# Designing a minibinder against a bacterial DUF5615 protein

An arginine sits midway along an exposed strand of our target, offering a partner both a positive charge and a long stem to lean on. The target is a bacterial DUF5615 domain-containing protein.

Here is its sequence: MKLTDYPLLTDENIDSVVTSFLRAAGFDVLNVVEKGLQGSSDQSLLELAVSQGRVVITHDSDFGALVIGQHQPVIGIVYLRPGHIDSQFTIESLQALLDQELELPSSFLIAVRRNGLDITIRVRDLTR

We start from this 64-residue minibinder: PEVIYQLKPIKHDGNLKTIDAYKLYSDGTVILRQEHYRDGVFQDATTREVPLQEFEDELAILNQ

A model of the two together, with the target as the first chain:
Amino acid sequence: MKLTDYPLLTDENIDSVVTSFLRAAGFDVLNVVEKGLQGSSDQSLLELAVSQGRVVITHDSDFGALVIGQHQPVIGIVYLRPGHIDSQFTIESLQALLDQELELPSSFLIAVRRNGLDITIRVRDLTR
Amino acid sequence: PEVIYQLKPIKHDGNLKTIDAYKLYSDGTVILRQEHYRDGVFQDATTREVPLQEFEDELAILNQ
């Protein structure tokens, strides 16, 4: 499966411009703020995402801690670093990820870190 | 054996781009494919097995 095969969930820390970029790229995106779900626990958002077959897009490291440390079931997470930057940089990181056309395991954690012009992508298979 | 981790540093230097694609397999093997691009155009690639320590060093950079 490739990332483009999944509908997405963007949490409250993902700027609306990023959600718009993802929709323009052809994704079905559920945005937490648009649905009035801001303030929901990370566990509740993960359960919602799983129930709808969605991959979570987030700047929040706490989602990773839930799936690694507590074995919370998940389809996939894309963790984008850093947060609290100009959304254009986040869009560039997402475009770099999409350009790789990665083949993904059935459950995954992707971390994308931007440092200046450089981007590092990590994919962890959560079924292992 | 199956791929259990992938790590892809993508580095830019002017019109040059390098992609270092590491794959860690379930048997502990690490394969590095290094691709070079100029002005967005693929130039060449090499593939080799690398020591696990090289992969761990790269991963530690990400975790800083």
């Amino acid at each position: 499966m490739k990332l483009t095969d999944y509908p997405l969930l963007t949490d409250e820390n993902i700027d609306s411009v990023v959600t718009s970029f993802l929709r323009a790229a052809g994704f079905d995106v559920l945005n937490v703020v648009e649905k009035g779900l801001q303030g929901s626990s990370d566990q509740s958002l993960l359960e919602l995402a799983v129930s709808q077959g969605r991959v979570v897009i987030t700047h929040d490291s706490d989602f990773g801690a839930l799936v690694i440390g507590q074995h919370q079931p998940v389809i996939g997470i894309v963790y984008l670093r850093p947060g609290h930057i100009d959304s254009q940089f986040t869009i560039e990181s997402l475009q770099a990820l999409l350009d790789q056309e990665l083949e993904l395991p059935s459950s995954f954690l992707i971390a994308v870190r931007r440092n200046g012009l450089d981007i590092t992508i990590r994919v962890r298979d959560l079924t292992r | 054996p199956e791929v259990i981790y992938q790590l892809k540093p993508i580095k830019h230097d002017g019109n040059l781009k390098t992609i270092d694609a590491y794959k860690l397999y379930s048997d502990g093997t690490v394969i590095l494919r290094q691709e070079h691009y100029r002005d967005g155009v693929f130039q060449d690639a090499t593939t080799r097995e690398v020591p696990l320590q090289e992969f761990e060093d790269e991963l530690a950079i990400l975790n800083q």

That arginine is the target's Arg122. The binder's first strand runs alongside it, forming backbone hydrogen bonds with target Ile119, Ile121, Val123 and Asp125, while the end of the binder's helix rests nearby. Every residue numbered above 64 belongs to the target.

All structures and changes in binding here come from computation, not measurement. Each trial makes one substitution in the best design so far, which we call the parent sequence.

## 1. Phenylalanine in place of Leu62

We begin on the binder's helix, where Leu62 touches target Thr120 and hydrogen-bonds through its backbone to Arg113. The predicted binding call for phenylalanine is a large gain, and we carry it forward. The new residue lies against Ala111, Arg113, Thr120 and Arg122, and its backbone also reaches Arg81. The broad ring probably fills a surface that leucine only partly covers.

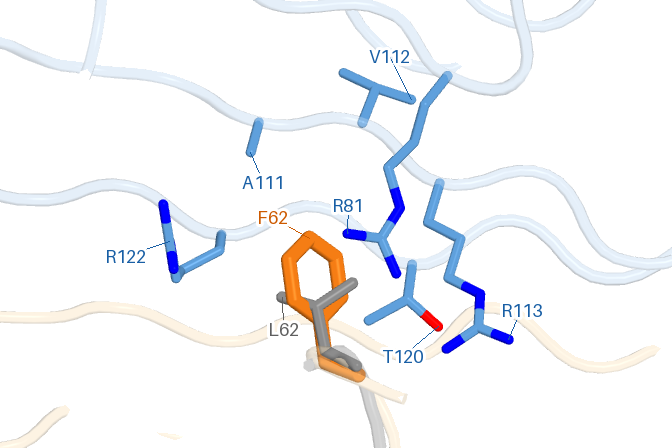
Phenylalanine (orange) in place of binder Leu62 (gray), with target residues in blue, including Arg81, Ala111, Arg113, Thr120 and Arg122. These views use one predicted model apiece and draw its polar contacts as dashes; the text follows the consensus of the predictions, so the two can differ.

## 2. Glutamate in place of Leu7

On the binder's first strand, Leu7 rests against target Thr120 and Arg122. Carrying glutamate, the binder is predicted to bind far worse than the parent sequence. Glutamate touches the same neighbours, but contacts elsewhere with Arg124, Gln100 and Arg113 disappear. Despite the nearby arginine, this spot seems to need a nonpolar group.

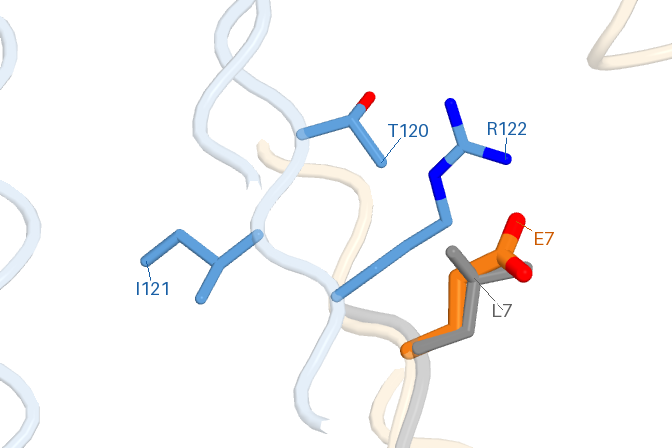
Glutamate in place of binder Leu7, beside target Thr120, Ile121 and Arg122.

## 3. Proline in place of Tyr5

Tyr5, on the same strand, lies across target Arg122 and Arg124 and hydrogen-bonds to the latter. The proline variant's modelled binding underperforms that of the parent sequence. The binder sits differently, and position 5 has no lasting contact. Proline lacks a backbone amide hydrogen and restricts the chain, so it may distort this stretch of strand.

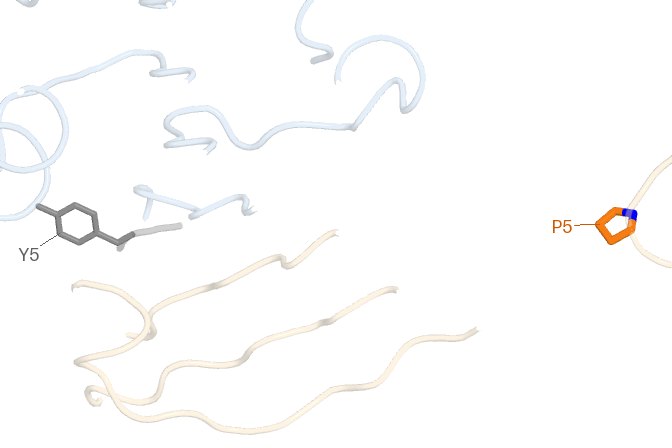
Proline in place of binder Tyr5, with the old binder laid onto the new pose and no target residue near enough to draw.

## 4. Tyrosine in place of Phe62

Back on the helix, Phe62 covers target Ala111, Arg113, Thr120 and Arg122. Tyrosine yields a binder expected to grip the target less firmly than the parent sequence. At this position, only the Thr120 contact and the backbone bond to Arg113 survive. The added hydroxyl probably fits poorly, keeping the ring from settling.

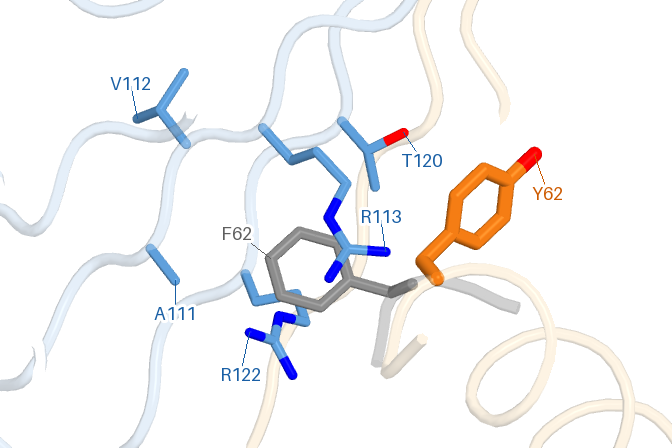
Tyrosine in place of binder Phe62, near target Ala111, Arg113, Thr120 and Arg122.

## 5. Tyrosine in place of Ile19

Ile19, on the binder's second strand, only grazes target Gln100. The computed binding call for tyrosine is a loss. It too grazes Gln100, while binder Ile10 loses that residue and His12 gains packing against target Leu117. These small shifts do not clearly explain the result.

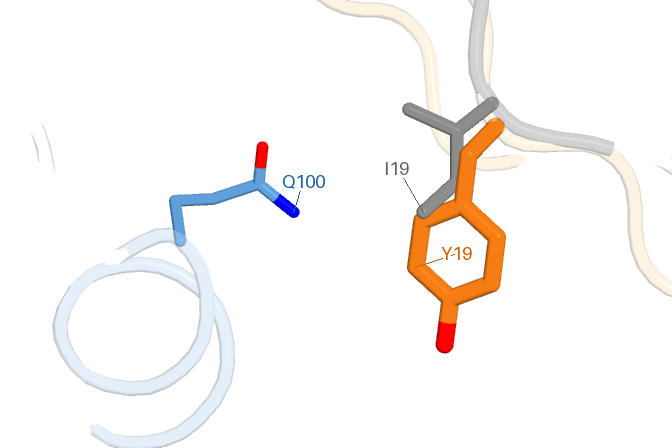
Tyrosine in place of binder Ile19, near target Gln100.

## 6. Tyrosine in place of Ile61

In the binder's helix, Ile61 makes a backbone hydrogen bond to target Arg113. Carrying tyrosine, the binder is predicted to bind much like the parent sequence, so isoleucine stays. The bond persists, presumably because it does not rely on the side chain.

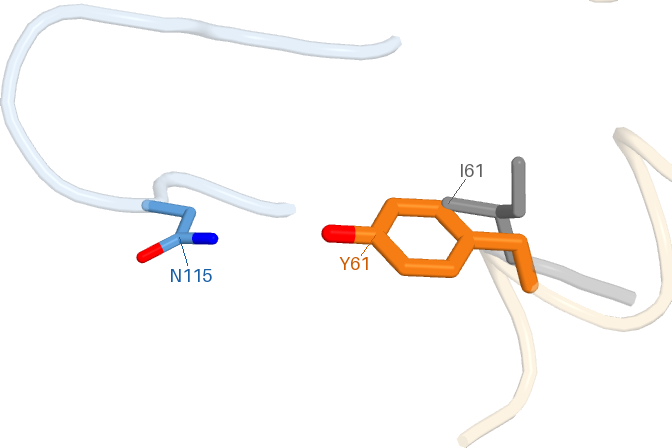
Tyrosine in place of binder Ile61, near target Asn115.

## 7. Aspartate in place of Lys8

The binder's Lys8 touches and hydrogen-bonds to target Gln100, while its backbone pairs with Ile121. The aspartate variant's predicted binding falls far below that of the parent sequence. The binder can no longer be placed reliably, so we have no contacts to read. Aspartate is short, charged and poorly suited to strands, which may unsettle the pairing.

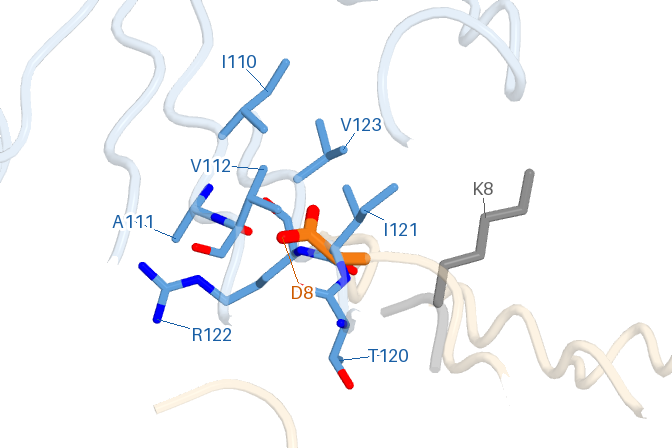
Aspartate in place of binder Lys8, laid onto the earlier pose near target Thr120, Ile121, Arg122 and Val123.

## 8. Phenylalanine in place of Tyr5

Recall that binder Tyr5 leans on target Arg122 and Arg124, with a hydrogen bond to Arg124. Phenylalanine yields a binder modelled to grip about as firmly as the parent sequence, and we keep tyrosine. The ring still meets both arginines without the hydrogen bond, suggesting that the bond adds little.

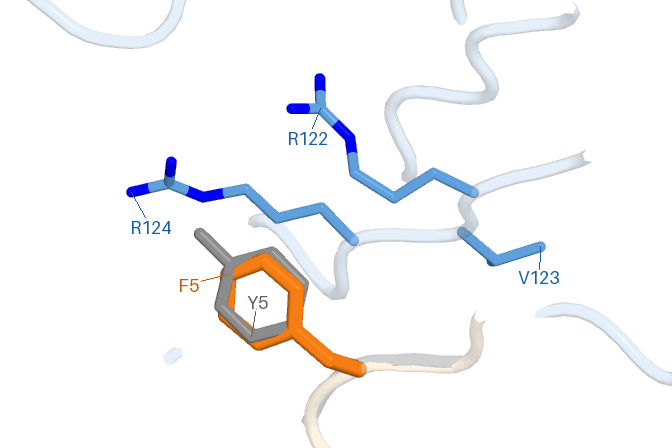
Phenylalanine in place of binder Tyr5, beside target Arg122, Val123 and Arg124.

## 9. Aspartate in place of Leu7

We return to binder Leu7, nestled against target Thr120 and Arg122. The predicted binding call for aspartate is a large loss. No dependable arrangement of the complex emerges. Both acids now fare poorly here, plausibly because they trade leucine's nonpolar surface for a charge that is costly to shield from water.

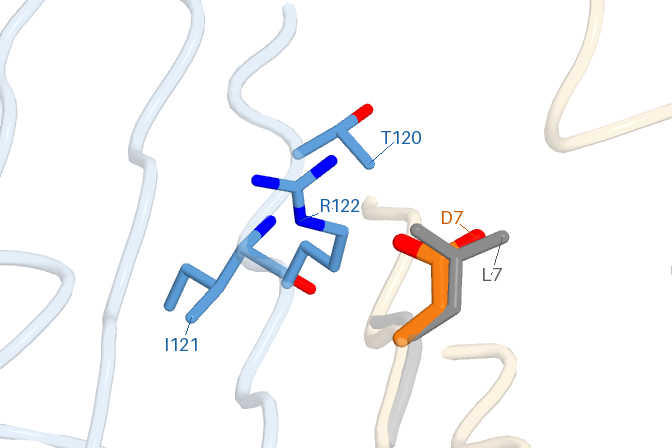
Aspartate in place of binder Leu7, laid onto the earlier pose beside target Thr120, Ile121 and Arg122.

## 10. Valine in place of Pro9

Pro9, in the binder's first strand, touches target Thr120. Carrying valine, the binder is expected to bind far worse than the parent sequence. Valine meets Arg122 instead, because the strand slips by two residues: binder Lys8 now pairs with Val123 and Ile10 with Ile121. Ile4 loses its pairing with Asp125, and Glu2 its salt bridge to Arg128. Valine may favor this alternative alignment.

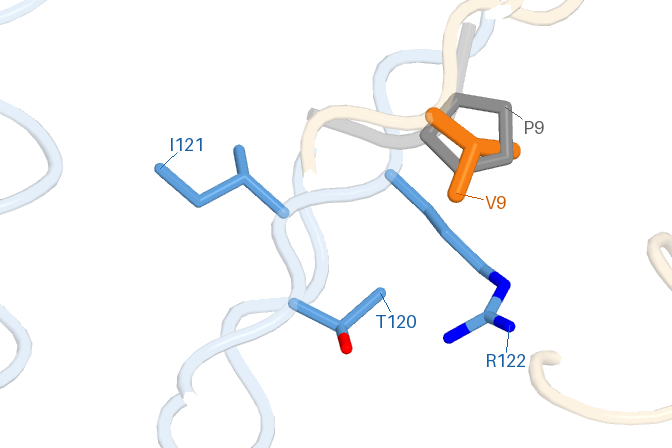
Valine in place of binder Pro9, with the old binder laid onto the new pose near target Thr120, Ile121 and Arg122.

## 11. Tryptophan in place of Ser26

Ser26 sits in a binder loop, just brushing target Arg128. In computed binding, the tryptophan variant greatly underperforms the parent sequence. Tryptophan finds no consistent partner on the target. The contacts do not explain so large a loss, though the loop may struggle to accommodate the bulk.

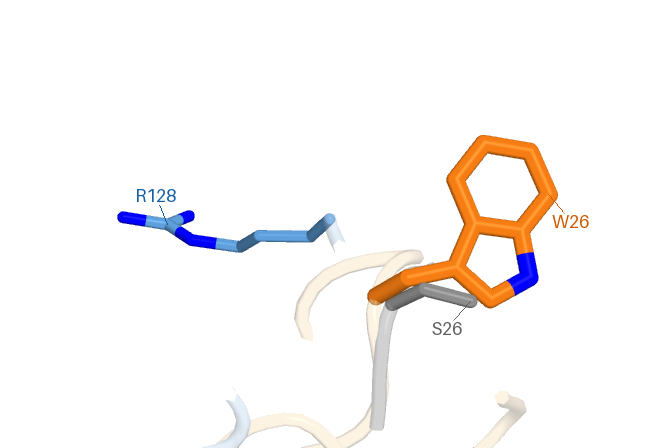
Tryptophan in place of binder Ser26, near target Arg128.

## 12. Isoleucine in place of Lys8

Binder Lys8 reaches target Gln100 with its side chain and Ile121 with its backbone. Isoleucine yields a binder predicted to grip more firmly than the parent sequence, and we carry it forward. The backbone pairing holds, and the side chain now meets Leu102, although positions 8 and 10 both let go of Gln100. A nonpolar contact from a strand-favoring residue seems to outweigh the lost hydrogen bond.

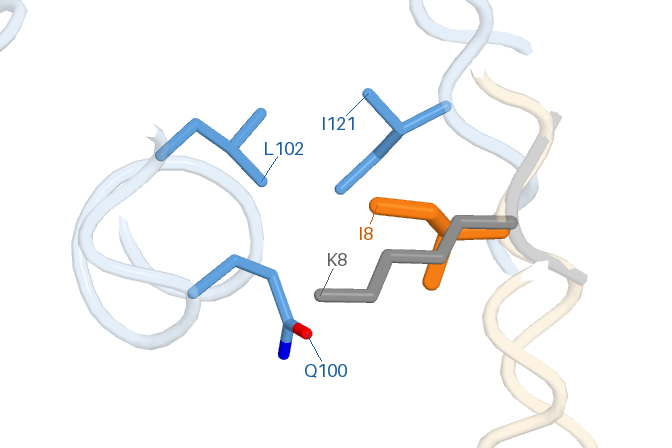
Isoleucine in place of binder Lys8, with target Gln100, Leu102 and Ile121.

## 13. Glutamate in place of Ile8

The binder's Ile8 now lies against target Leu102 and pairs with Ile121. The modelled binding call for glutamate is a large loss. As with aspartate, the binder's placement becomes uncertain. Since lysine is tolerated here, the difficulty is probably negative charge in particular, beside a partly nonpolar patch.

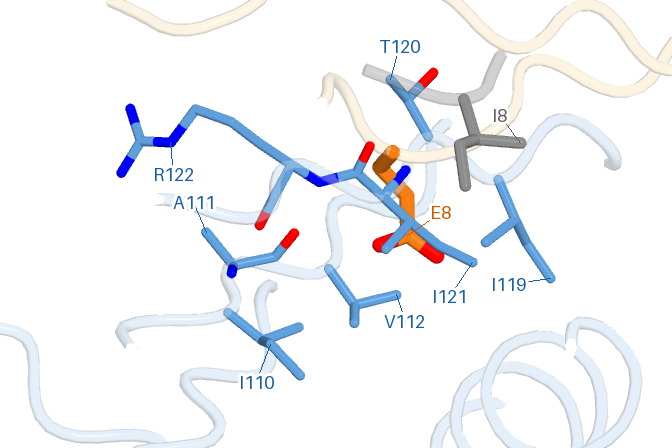
Glutamate in place of binder Ile8, laid onto the earlier pose near target Ile119, Thr120, Ile121 and Arg122.

## 14. Glutamate in place of Tyr5

In the current parent sequence, Tyr5 rests on target Arg122 and Arg124. Carrying glutamate, the binder is predicted to bind better, and this variant becomes the parent sequence. Glutamate forms a salt bridge with Arg122 and still touches Arg124. Pairing charges here appears to be worth more than either aromatic ring.

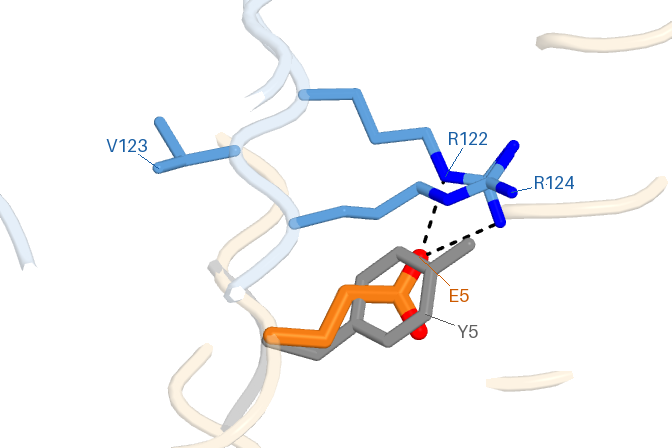
Glutamate in place of binder Tyr5, beside target Arg122, Val123 and Arg124.

## 15. Tryptophan in place of Ile61

Binder Ile61 still holds target Arg113 through its backbone. The tryptophan variant's computed binding parallels that of the parent sequence, which we retain. The same bond remains and the large ring adds no contact, again suggesting that this side chain contributes little.

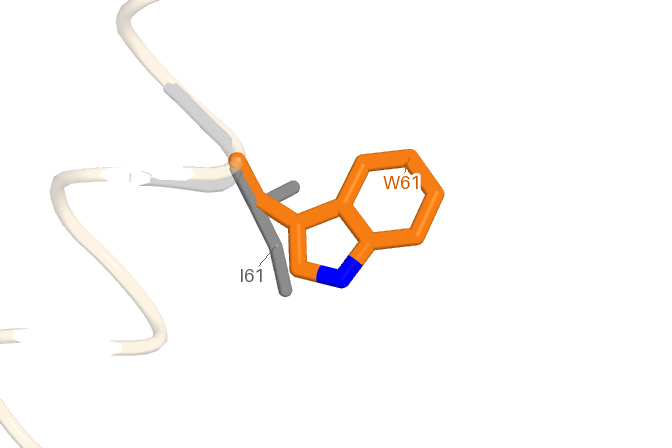
Tryptophan in place of binder Ile61, with no target residue near enough to draw.

## 16. Lysine in place of Pro9

Binder Pro9 sits against target Thr120. Lysine yields a binder expected to grip about as firmly as the parent sequence, so proline stays. Lysine only skims Ile119 and Thr120. Proline's contact therefore looks dispensable, and the earlier slip probably reflects something about valine itself.

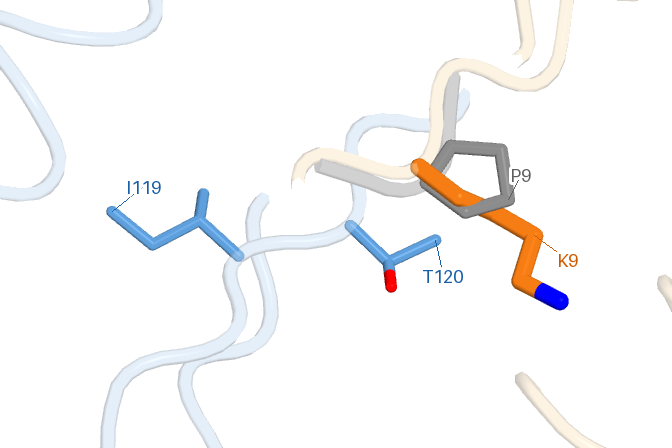
Lysine in place of binder Pro9, near target Ile119 and Thr120.

## The resulting design

The best design carries phenylalanine in place of Leu62, isoleucine in place of Lys8 and glutamate in place of Tyr5. It is predicted to bind far better than the start, with a confidently modelled interface.

Here is its sequence: PEVIEQLIPIKHDGNLKTIDAYKLYSDGTVILRQEHYRDGVFQDATTREVPLQEFEDELAIFNQ

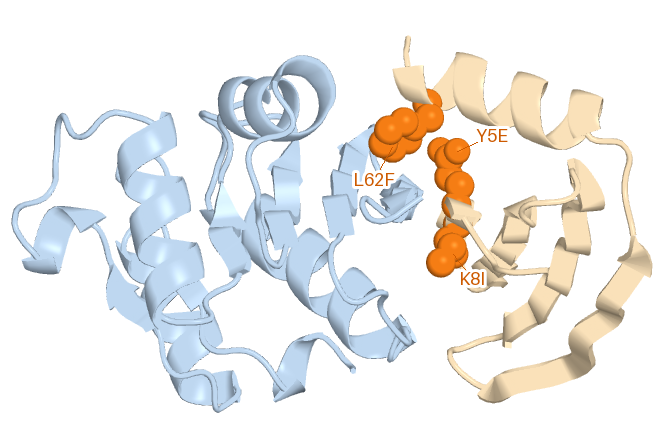
The whole final complex, with the target pale blue, the binder pale orange and the side chains that differ from the start as orange spheres.

So what does this target want? The predictions favor a binder strand whose positions 4, 6, 8 and 10 pair with the backbone of target Asp125, Val123, Ile121 and Ile119. Along it, they favor glutamate at 5 to meet the charge of Arg122, leucine at 7 against Thr120 and Arg122, and nonpolar isoleucine at 8 against Leu102. From the helix, they favor phenylalanine at 62, covering the patch around Ala111, while position 61 works through its backbone and tolerates large rings.

The predictions disfavor acids at 7 or 8, proline at 5, valine at 9 and a hydroxyl on the ring at 62. Tyrosine at 19 and tryptophan at 26 also cost predicted binding, even at the fringe of the interface. On this arginine-rich surface, the models reward negative charge at position 5 but penalize it just two residues along.